Substitutions in a nanobody against a class E sortase: predicted effects at the interface

The surface that the binder covers on this class E sortase, from Actinomycetota, combines an N-terminal loop segment with neighbouring strands and the edge of a helical stretch. Sortases are enzymes best known for attaching proteins to the surface of Gram-positive bacteria. Every structure and outcome below is computed, and no experiment has yet tested any of them.

Target sequence, which may be one domain of the protein: MRARAEAGEPLGRVRMPTIGVSTVFVEGTDTDSLRSGPGHYPGTPLPGARGTVAIAGHRTTYGAPFRKLDRLRRGHRVQVETSYGRFTYTVERIQIVAPTALWVTRRVGHDRLVLTACHPLYSAAQRIVVFARLTGSKPR

Starting binder, a nanobody (VHH): EVQLVESGGGLVQAGGSLRLSCVASGITFSTSATAWYRQPPGNERDWVATIFQSGTGYADSVKGRFTVSRDNAKNTLYLQMNSLEPEDTATYYCWDFQRQIWGQGTLVTVSS

The two are predicted to dock like this:
């Protein structure tokens, strides 16, 4: 598995069946990368690796891939498919945080995915954050 | 059976041009994402270009020189490669994000 990805590079597909999301996500959270779809936070592990993986997405612009993120609940699944495997994360909680809350990407005692988006709709005043634990892994 | 088949590779001198094709069978190229990757000799696969439903994206090393396009009537993805450099030498693969499959690859060799 490659240790780094290029900004804007598509990394795979993220699926959240409960809220009807199935979209390609890319490396990077800069403006141009996020126009293409959800973006993987540089400096966090790639999906499936140990630690906290983070992905951001727009709620109101550029296809609004994370518009319905606030409808996820504990137990809902987030599926990440890449060229090197398929990974299932199970939602544990949802939290509203300040935009500068860097702690959401810190390592914890388990492997997880963090999804982020602006909150509320049409506002960048806060972030909605979904925390999901790695519960399935099928390497390729 | 689902397949992606690349073609159009070959030997070309630096500064030259080449157009690669990727034909899909057993699937219809969708309005989702389909990409070109390349694997230089002895190296890992690197992203080249993607055509999204909403646009296109390119690796920095190929911006302005390569153009990705799609002909839905022919179920074919194209990569137009201009101003080729020796560093573009690689096996080029197409990748379909919906079915999560690779093609078999087509070799491009750029001589100085």
């Amino acid at each position: 598995m490659r240790a780094r990805a290029e900004a804007g590079e598509p990394l795979g597909r993220v699926r959240m069946p409960t809220i009807g999301v199935s979209t390609v996500f890319v490396e990077g959270t800069d403006t141009d990368s996020l126009r293409s779809g959800p973006g993987h936070y540089p400096g966090t592990p790639l999906p499936g690796a140990r630690g906290t993986v983070a992905i951001a997405g727009h709620r109101t612009t550029y296809g609004a891939p994370f518009r319905k993120l606030d409808r996820l609940r504990r137990g809902h699944r987030v599926q990440v498919e890449t060229s090197y495997g398929r990974f299932t994360y199970t939602v544990e909680r949802i939290q509203i945080v300040a935009p500068t809350a860097l702690w959401v990407t810190r390592r914890v005692g388990h492997d997880r995915l963090v999804l982020t988006a602006c909150h509320p709709l049409y506002s960048a005043a806060q972030r909605i954050v979904v925390f999901a634990r790695l519960t399935g892994s099928k390497p390729r | 059976e689902v397949q992606l088949v690349e073609s159009g590779g070959g030997l070309v001198q630096a500064g030259g041009s080449l157009r690669l094709s990727c034909v899909a069978s057993g699937i219809t190229f969708s309005t989702s994402a389909t990409a070109w990757y390349r694997q230089p000799p002895g190296n890992e696969r690197d992203w080249v270009a993607t055509i999204f439903q909403s646009g296109t994206g390119y690796a920095d090393s190929v911006k302005g020189r390569f153009t990705v396009s799609r002909d839905n009537a022919k179920n074919t993805l194209y990569l137009q490669m201009n101003s080729l450099e020796p560093e573009d030498t690689a096996t080029y693969y197409c990748w379909d994000f919906q079915r999560q499959i690779w093609g078999q690859g087509t070799l491009v060799t750029v001589s100085s």

Numbering is sequential along each chain, not an antibody scheme. The target surface includes nonpolar residues (Pro10, Leu11, Val24, Val26), acidic ones (Glu6, Glu9, Asp32, Glu81) and basic ones (Arg2, Arg13, Arg15, Arg140). The starting binder has no reliably modelled position on the target, so its contacts cannot be stated. It is the first working design.

Design 1. Three substitutions are made together: p.Phe52His and p.Ser54Thr in CDR2, and p.Phe97Tyr in CDR3. What the old residues touch is not known with confidence. Versus the working design, this combination is predicted to bind worse, so none of it is carried forward. Histidine and tyrosine are both more polar than the phenylalanines they replace, while threonine adds a methyl group to serine. The new placement is also unreliable, and no contact explains the result.

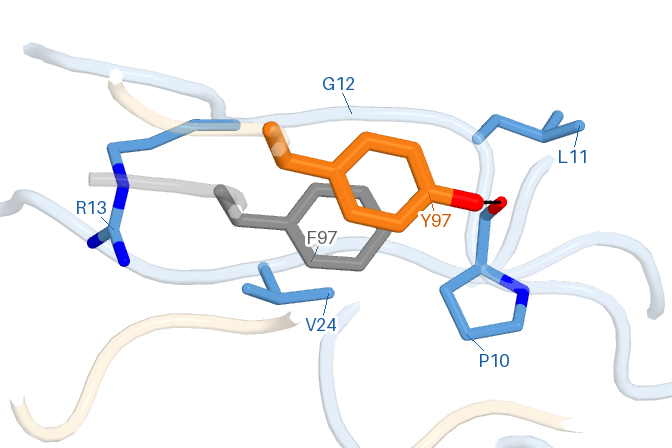
Close-up of p.Phe97Tyr near target residues Pro10, Leu11, Gly12, Arg13 and Val24, with the old side chain gray, the new one orange and the target blue. In every panel, a dashed line is a polar contact in that particular model; the text counts only contacts that most of the models share.

Design 2. The single substitution p.Ser54Gly removes the side chain from a CDR2 position whose surroundings are not reliably modelled. The p.Ser54Gly variant's affinity probably sinks below that of the working design, which stays as it was. Glycine gives up serine's small polar hydroxyl, but with no dependable contacts before or after, the cause remains open.

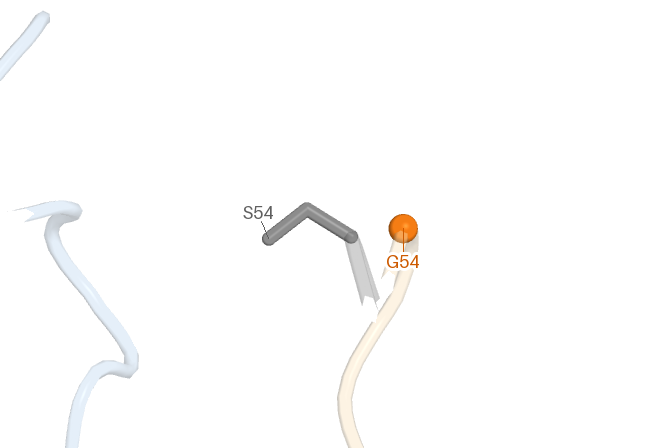
Close-up of p.Ser54Gly, the old binder laid onto the new pose, with no target residue close enough to be drawn.

Design 3. The substitutions are p.Ser32Ala in CDR1, and p.Ser54Thr and p.Ala59His in CDR2. None of the three original residues has an established partner on the target. Where these changes are made, this binder's predicted affinity slips, and the working design is kept. Alanine loses a hydroxyl, threonine is slightly bulkier than serine, and histidine is much larger than alanine. The model does not settle where any of them lands, so their effects cannot be separated.

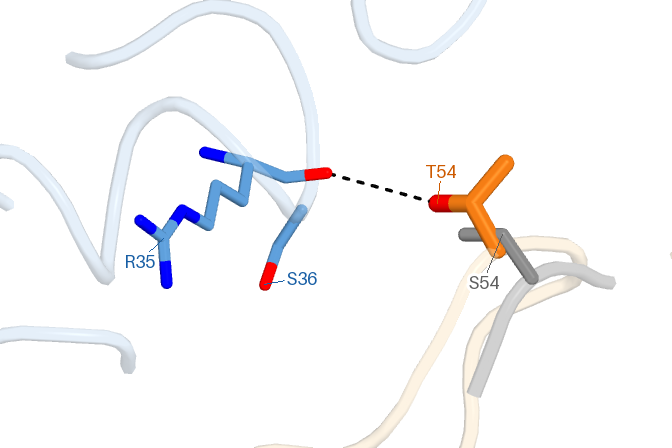
Close-up of p.Ser54Thr near target residues Arg35 and Ser36.

Design 4. Here p.Ala59Tyr in CDR2 is combined with p.Gln100Lys in CDR3. Neither alanine nor glutamine has a trustworthy contact to lose. Should p.Ala59Tyr and p.Gln100Lys be adopted, the target is expected to be held more weakly; the working design does not change. Tyrosine brings a large aromatic ring and lysine a positive charge, but neither gains a dependable partner. The contacts offer no explanation.

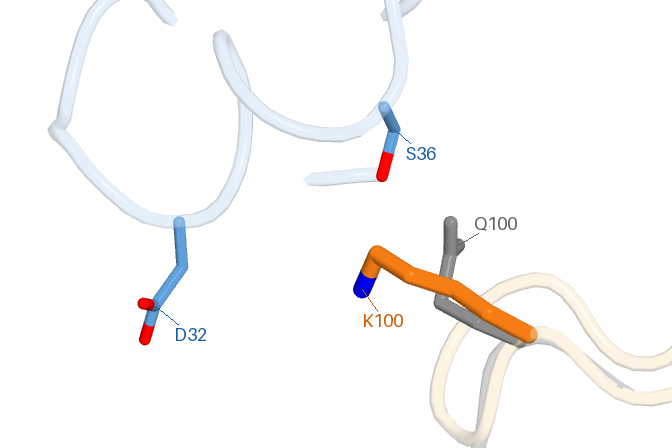
Close-up of p.Gln100Lys, the old binder laid onto the new pose, near target residues Asp32 and Ser36.

Design 5. Three substitutions are tried at once: p.Thr50Met in CDR2, with p.Gln98Arg and p.Gln100Leu in CDR3. The contacts of the original residues are again undetermined. Predicted binding of this binder to the target, given the three changes, drops, and the working design stands. Methionine and leucine are nonpolar replacements for polar residues, and arginine adds positive charge. Because this surface carries several arginines of its own, repulsion at position 98 is possible, but the uncertain model cannot confirm it.

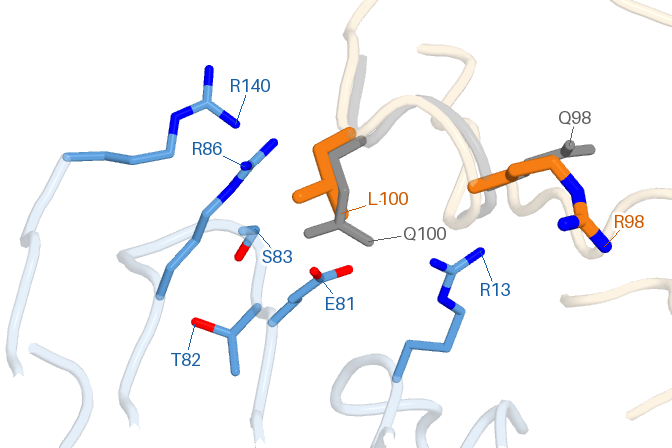
Close-up of p.Gln98Arg and p.Gln100Leu near target residues Arg13, Glu81, Thr82, Ser83, Arg86 and Arg140.

Design 6. The pair is p.Ala33Phe in CDR1 and p.Ser54Asp in CDR2. Alanine 33 is small and nonpolar, serine 54 small and polar, and neither has a contact that can be relied on. Note on p.Ala33Phe with p.Ser54Asp: modelled binding goes down, and the working design is retained. Phenylalanine adds an aromatic ring and aspartate a negative charge. Nothing in the model shows which of them matters.

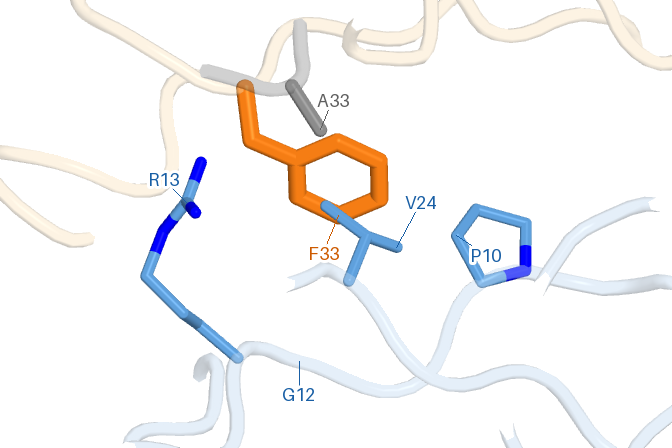
Close-up of p.Ala33Phe, the old binder laid onto the new pose, near target residues Pro10, Gly12, Arg13 and Val24.

Design 7. The only substitution is p.Phe97Leu in CDR3, which exchanges an aromatic ring for a smaller, branched nonpolar chain. The old phenylalanine has no reliably placed contact. Versus the working design, p.Phe97Leu is predicted to bind better, and it becomes the new working design. The binder now has a usable modelled position, with Leu97 resting against the target's Pro10 and Val24. Leucine's modest size and nonpolar character probably suit this small greasy patch.

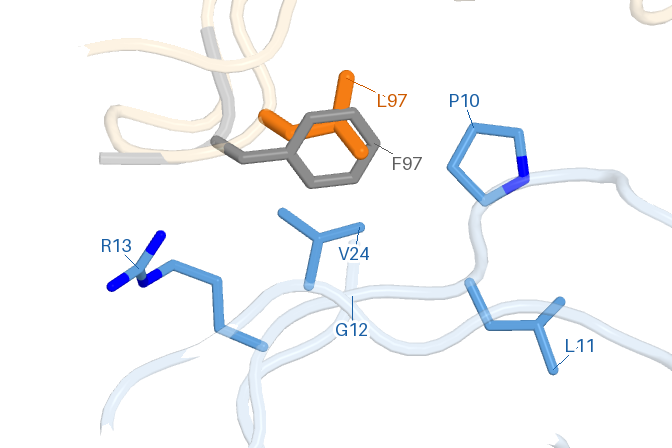
Close-up of p.Phe97Leu near target residues Pro10, Leu11, Gly12, Arg13 and Val24.

Design 8. On the Leu97 background, p.Ser54Asp is made alone in CDR2. Ser54 has no lasting contact with the target. The p.Ser54Asp variant's affinity probably stays about level with that of the working design, which is left unchanged. Asp54 finds no lasting contact either, so the added negative charge seems to have little to act on.

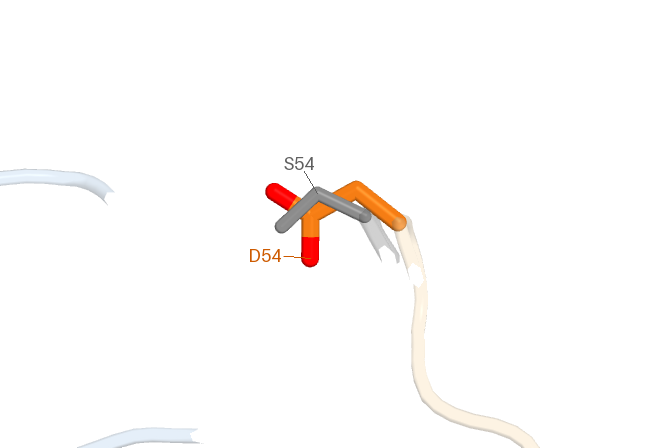
Close-up of p.Ser54Asp, with no target residue close enough to be drawn.

Design 9. The substitution is p.Phe52His in CDR2. In the working design, Phe52 lies against the target's Val24, Val26 and Ser36. Where p.Phe52His is made, this binder's predicted affinity slips by a wide margin, and the change is not kept. The dependable placement is lost with it. Histidine is smaller and more polar, so it probably covers the two valines poorly.

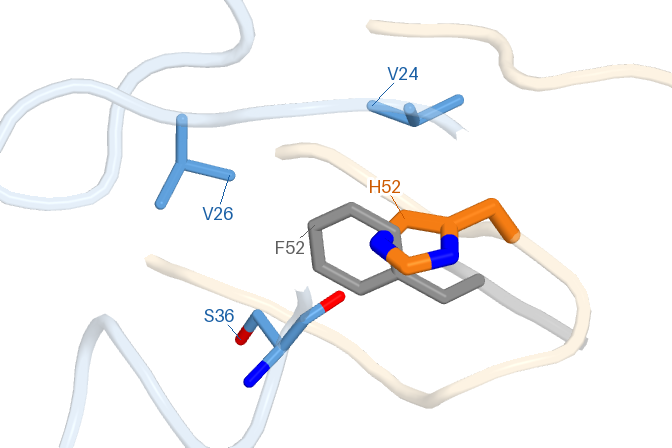
Close-up of p.Phe52His near target residues Val24, Val26 and Ser36.

Design 10. Three substitutions are combined: p.Thr50Leu in CDR2, with p.Leu97Asn and p.Gln98Phe in CDR3. Thr50 touches the target's Pro10, Leu97 covers Pro10 and Val24, and Gln98 only grazes Arg13. Should these changes be adopted, the target is expected to be held far more weakly; the working design remains in place. No contact survives with confidence. Polar asparagine is a poor match for the nonpolar patch beneath Leu97, which may contribute, though the three effects are not separated.

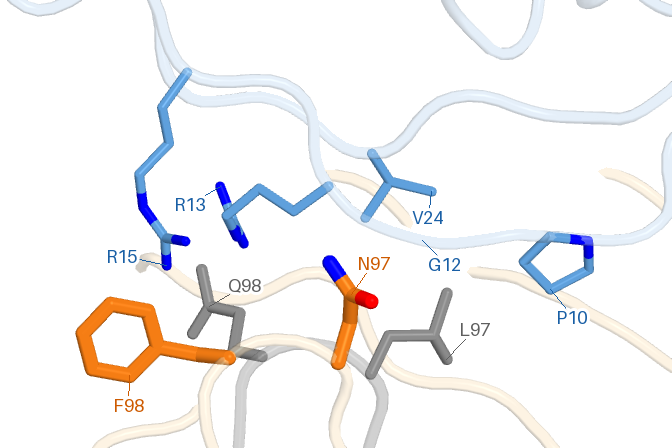
Close-up of p.Leu97Asn and p.Gln98Phe near target residues Pro10, Gly12, Arg13, Arg15 and Val24.

Design 11. The substitutions are p.Phe52His in CDR2, and p.Leu97Phe and p.Gln100Met in CDR3. Phe52 covers Val24, Val26 and Ser36 of the target, Leu97 touches Pro10 and Val24, and Gln100 lies on Ser83. Predicted binding of this binder to the target, given this combination, drops steeply, and the working design is untouched. The modelled position is no longer reliable. Since p.Phe52His alone has a similarly large predicted cost, it may account for much of the loss; the other two cannot be judged here.

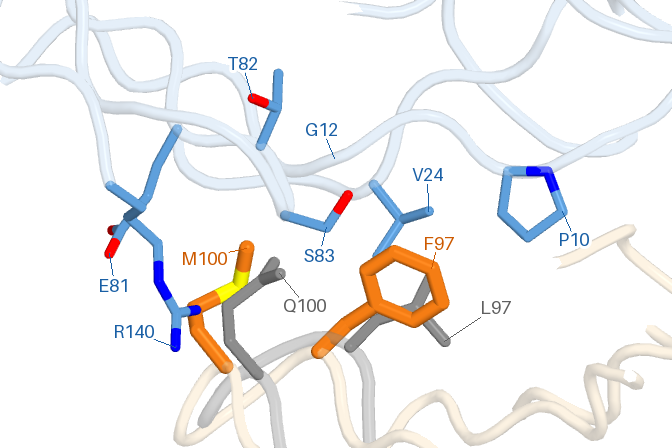
Close-up of p.Leu97Phe and p.Gln100Met near target residues Pro10, Gly12, Val24, Glu81, Thr82, Ser83 and Arg140.

Design 12. Position 52 in CDR2 is changed alone, by p.Phe52Val. The phenylalanine spans the target's Val24, Val26 and Ser36. Note on p.Phe52Val: modelled binding goes down sharply, and Phe52 is kept. The binder again loses its dependable placement. Valine is nonpolar, as this patch would seem to ask, but it is much smaller than phenylalanine and probably leaves too much of the surface uncovered.

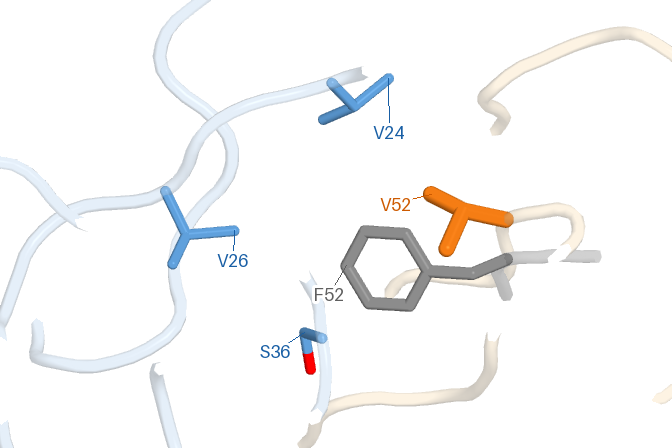
Close-up of p.Phe52Val near target residues Val24, Val26 and Ser36.

Design 13. The substitution is p.Phe52Met, a long, flexible nonpolar chain in place of the ring that covers Val24, Val26 and Ser36 on the target. Versus the working design, p.Phe52Met is predicted to bind about equally well, and it is not carried forward. Met52 keeps only Val24. Elsewhere in the binder, the side chain of Ser54 gains a hydrogen bond to the backbone of the target's Ser36, and Trp95 comes to rest on Pro10. These gains may offset the lost cover.

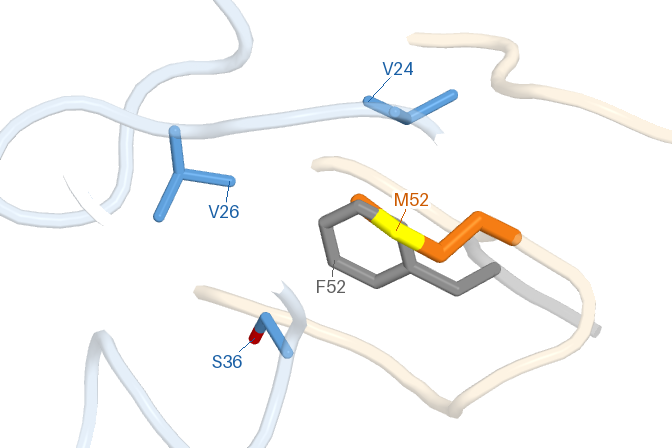
Close-up of p.Phe52Met near target residues Val24, Val26 and Ser36.

Design 14. Phe52, still in contact with the target's Val24, Val26 and Ser36, is replaced through p.Phe52Tyr, which keeps the ring and adds a hydroxyl. The p.Phe52Tyr variant's affinity probably stays about level with that of the working design, which is not replaced. The binder settles differently on the target, and Tyr52 now meets Leu11 and Leu46. The large aromatic side chain probably still finds nonpolar surface, but the shift in position prevents a like-for-like comparison.

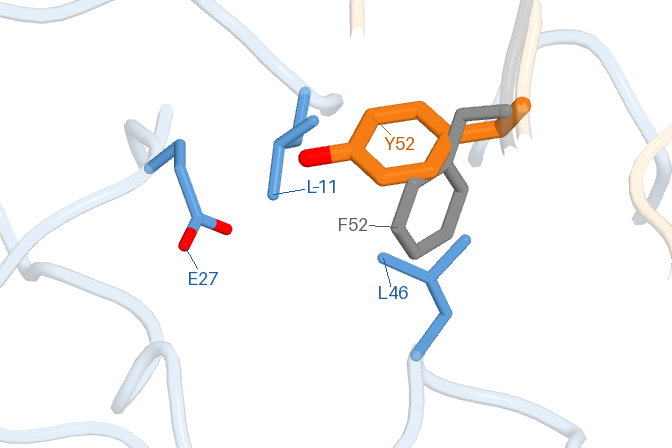
Close-up of p.Phe52Tyr, the old binder laid onto the new pose, near target residues Leu11, Glu27 and Leu46.

Design 15. Two substitutions are made: p.Thr50Ser in CDR2 and p.Leu97Trp in CDR3. Thr50 touches the target's Pro10, and Leu97 touches Pro10 and Val24. Where p.Thr50Ser and p.Leu97Trp are made, this binder's predicted affinity slips badly, so both are set aside. The reliable placement disappears. Tryptophan is far bulkier than leucine and may not fit the same small patch, but the pair does not isolate its effect from that of serine.

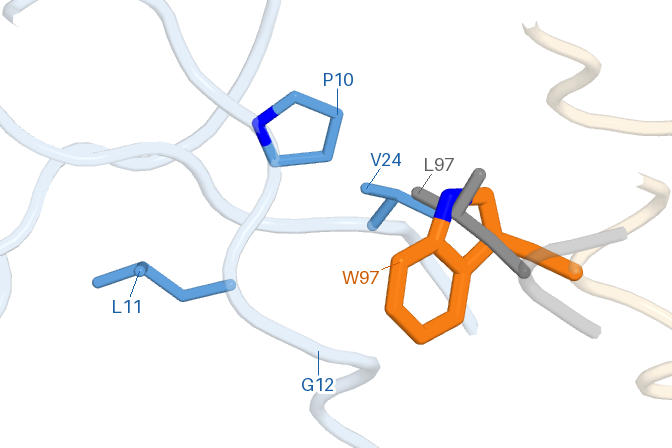
Close-up of p.Leu97Trp near target residues Pro10, Leu11, Gly12 and Val24.

Design 16. The substitutions are p.Ala33Trp in CDR1, p.Gly57Lys in CDR2 and p.Gln100Met in CDR3. Ala33 makes only slight contact with the target's Val24, Gly57 has no lasting contact, and Gln100 lies on Ser83. Should all three be adopted, the target is expected to be held far more tightly, and they enter the working design together. Trp33 now covers Pro10, Val24 and Ser36, Met100 meets Arg13 and Glu81, and Lys57 lightly touches Gly8. The side chain of Tyr37 gains a hydrogen bond to the backbone of Pro10, and Trp95 reaches Thr82 and Ser83. Phe52 loses its contacts with Val24, Val26 and Ser36. The broad ring system of Trp33 probably takes over some of that cover, but no single substitution can claim the gain.

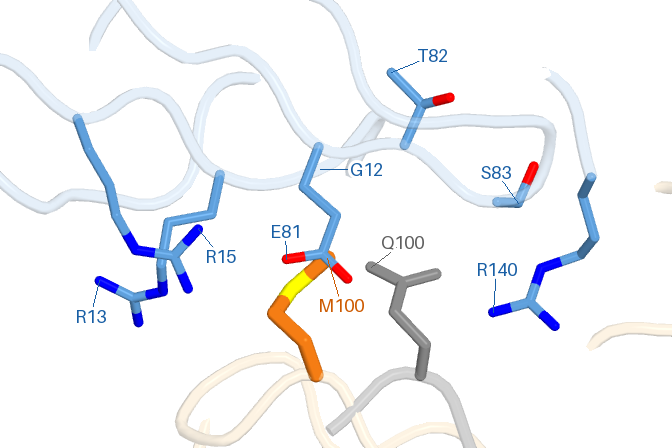
Close-up of p.Gln100Met near target residues Gly12, Arg13, Arg15, Glu81, Thr82, Ser83 and Arg140.

Design 17. The substitution is p.Gln53Arg in CDR2, at a residue without lasting contact with the target. Predicted binding of this binder to the target, given p.Gln53Arg, stays about level, and the working design keeps Gln53. Arg53 also makes no lasting contact, so its positive charge probably has no close partner to pair with.

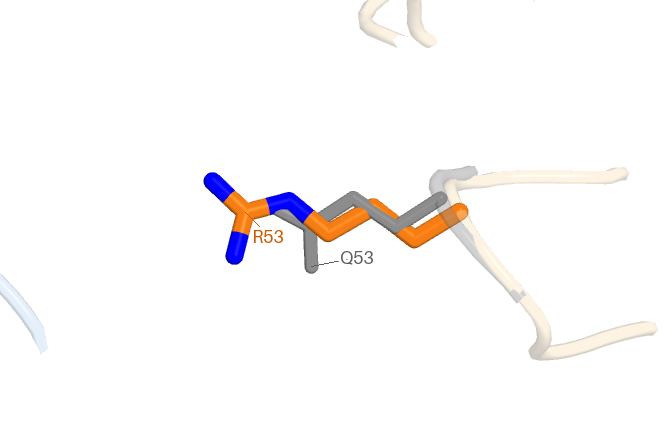
Close-up of p.Gln53Arg, with no target residue close enough to be drawn.

Design 18. Two CDR2 substitutions are paired: p.Thr50Ser and p.Gly55Arg. Thr50 rests on the target's Pro10, while Gly55 has no lasting contact. Note on p.Thr50Ser with p.Gly55Arg: modelled binding goes up, and both are carried forward. Ser50 stays on Pro10. Arg55 forms a salt bridge with Asp32 and a hydrogen bond to Ser36. Lys57 also gains a salt bridge with Asp32, Trp33 extends to Val26, and the backbone of Gln98 hydrogen-bonds to Arg13. Opposite charges meeting at Asp32 probably help, though the share due to serine is not isolated.

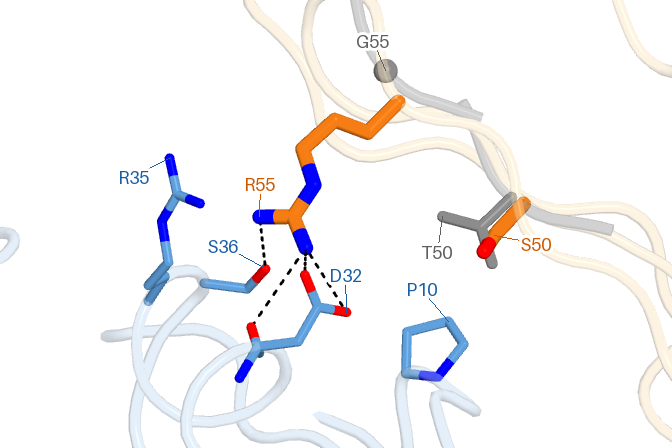
Close-up of p.Thr50Ser and p.Gly55Arg near target residues Pro10, Asp32, Arg35 and Ser36.

Design 18 is the best overall, and its predicted binding is far better than that of the starting binder. It carries Trp33, Ser50, Arg55, Lys57, Leu97 and Met100.

Final binder: EVQLVESGGGLVQAGGSLRLSCVASGITFSTSWTAWYRQPPGNERDWVASIFQSRTKYADSVKGRFTVSRDNAKNTLYLQMNSLEPEDTATYYCWDLQRMIWGQGTLVTVSS

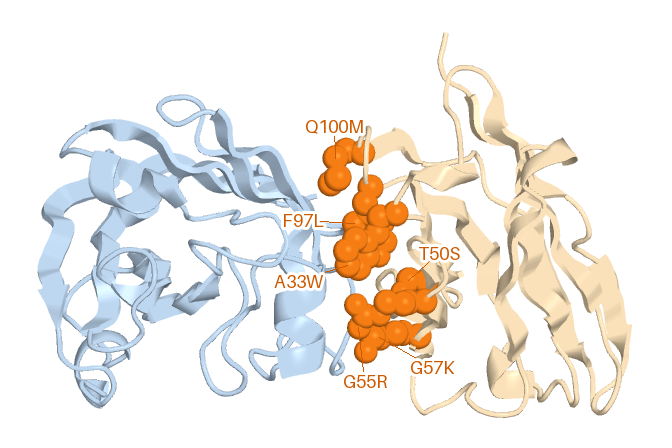
The whole final complex, with the target pale blue, the binder pale orange and the side chains that differ from the start shown as orange spheres.

What this target wants from a binder

The predictions favor nonpolar cover over Pro10, Val24 and Val26. Position 97 does best with leucine: the single change from phenylalanine is favored, while tyrosine, asparagine, phenylalanine and tryptophan appear only in losing combinations. At position 33, tryptophan supplies broad cover in a winning combination, whereas phenylalanine appears in a losing one, on a different background.

Beside this patch, positive side chains at 55 and 57 suit Asp32. Position 50 needs a small residue against Pro10; methionine and leucine there occur only in losing combinations, and serine's record is mixed. Met100 meets Arg13 and Glu81 in the final design, but its value depends on its companions. Among unchanged residues, Trp47 covers Glu6, Gly8, Glu9 and Pro10, Trp95 covers Thr82 and Ser83, and Tyr37 hydrogen-bonds to Glu9 and the backbone of Pro10.

Before Trp33 arrives, position 52 needs a large side chain: methionine and tyrosine are tolerated, histidine and valine are not. Whether that still holds afterwards is untested. Charge alone earns little where no partner is near, as Arg53 and, on the Leu97 background, Asp54 suggest. Like charges also deserve caution: Arg45 lies near the target's Arg140, and Asp60 near Glu6, although the backbone of Asp60 hydrogen-bonds to that same glutamate.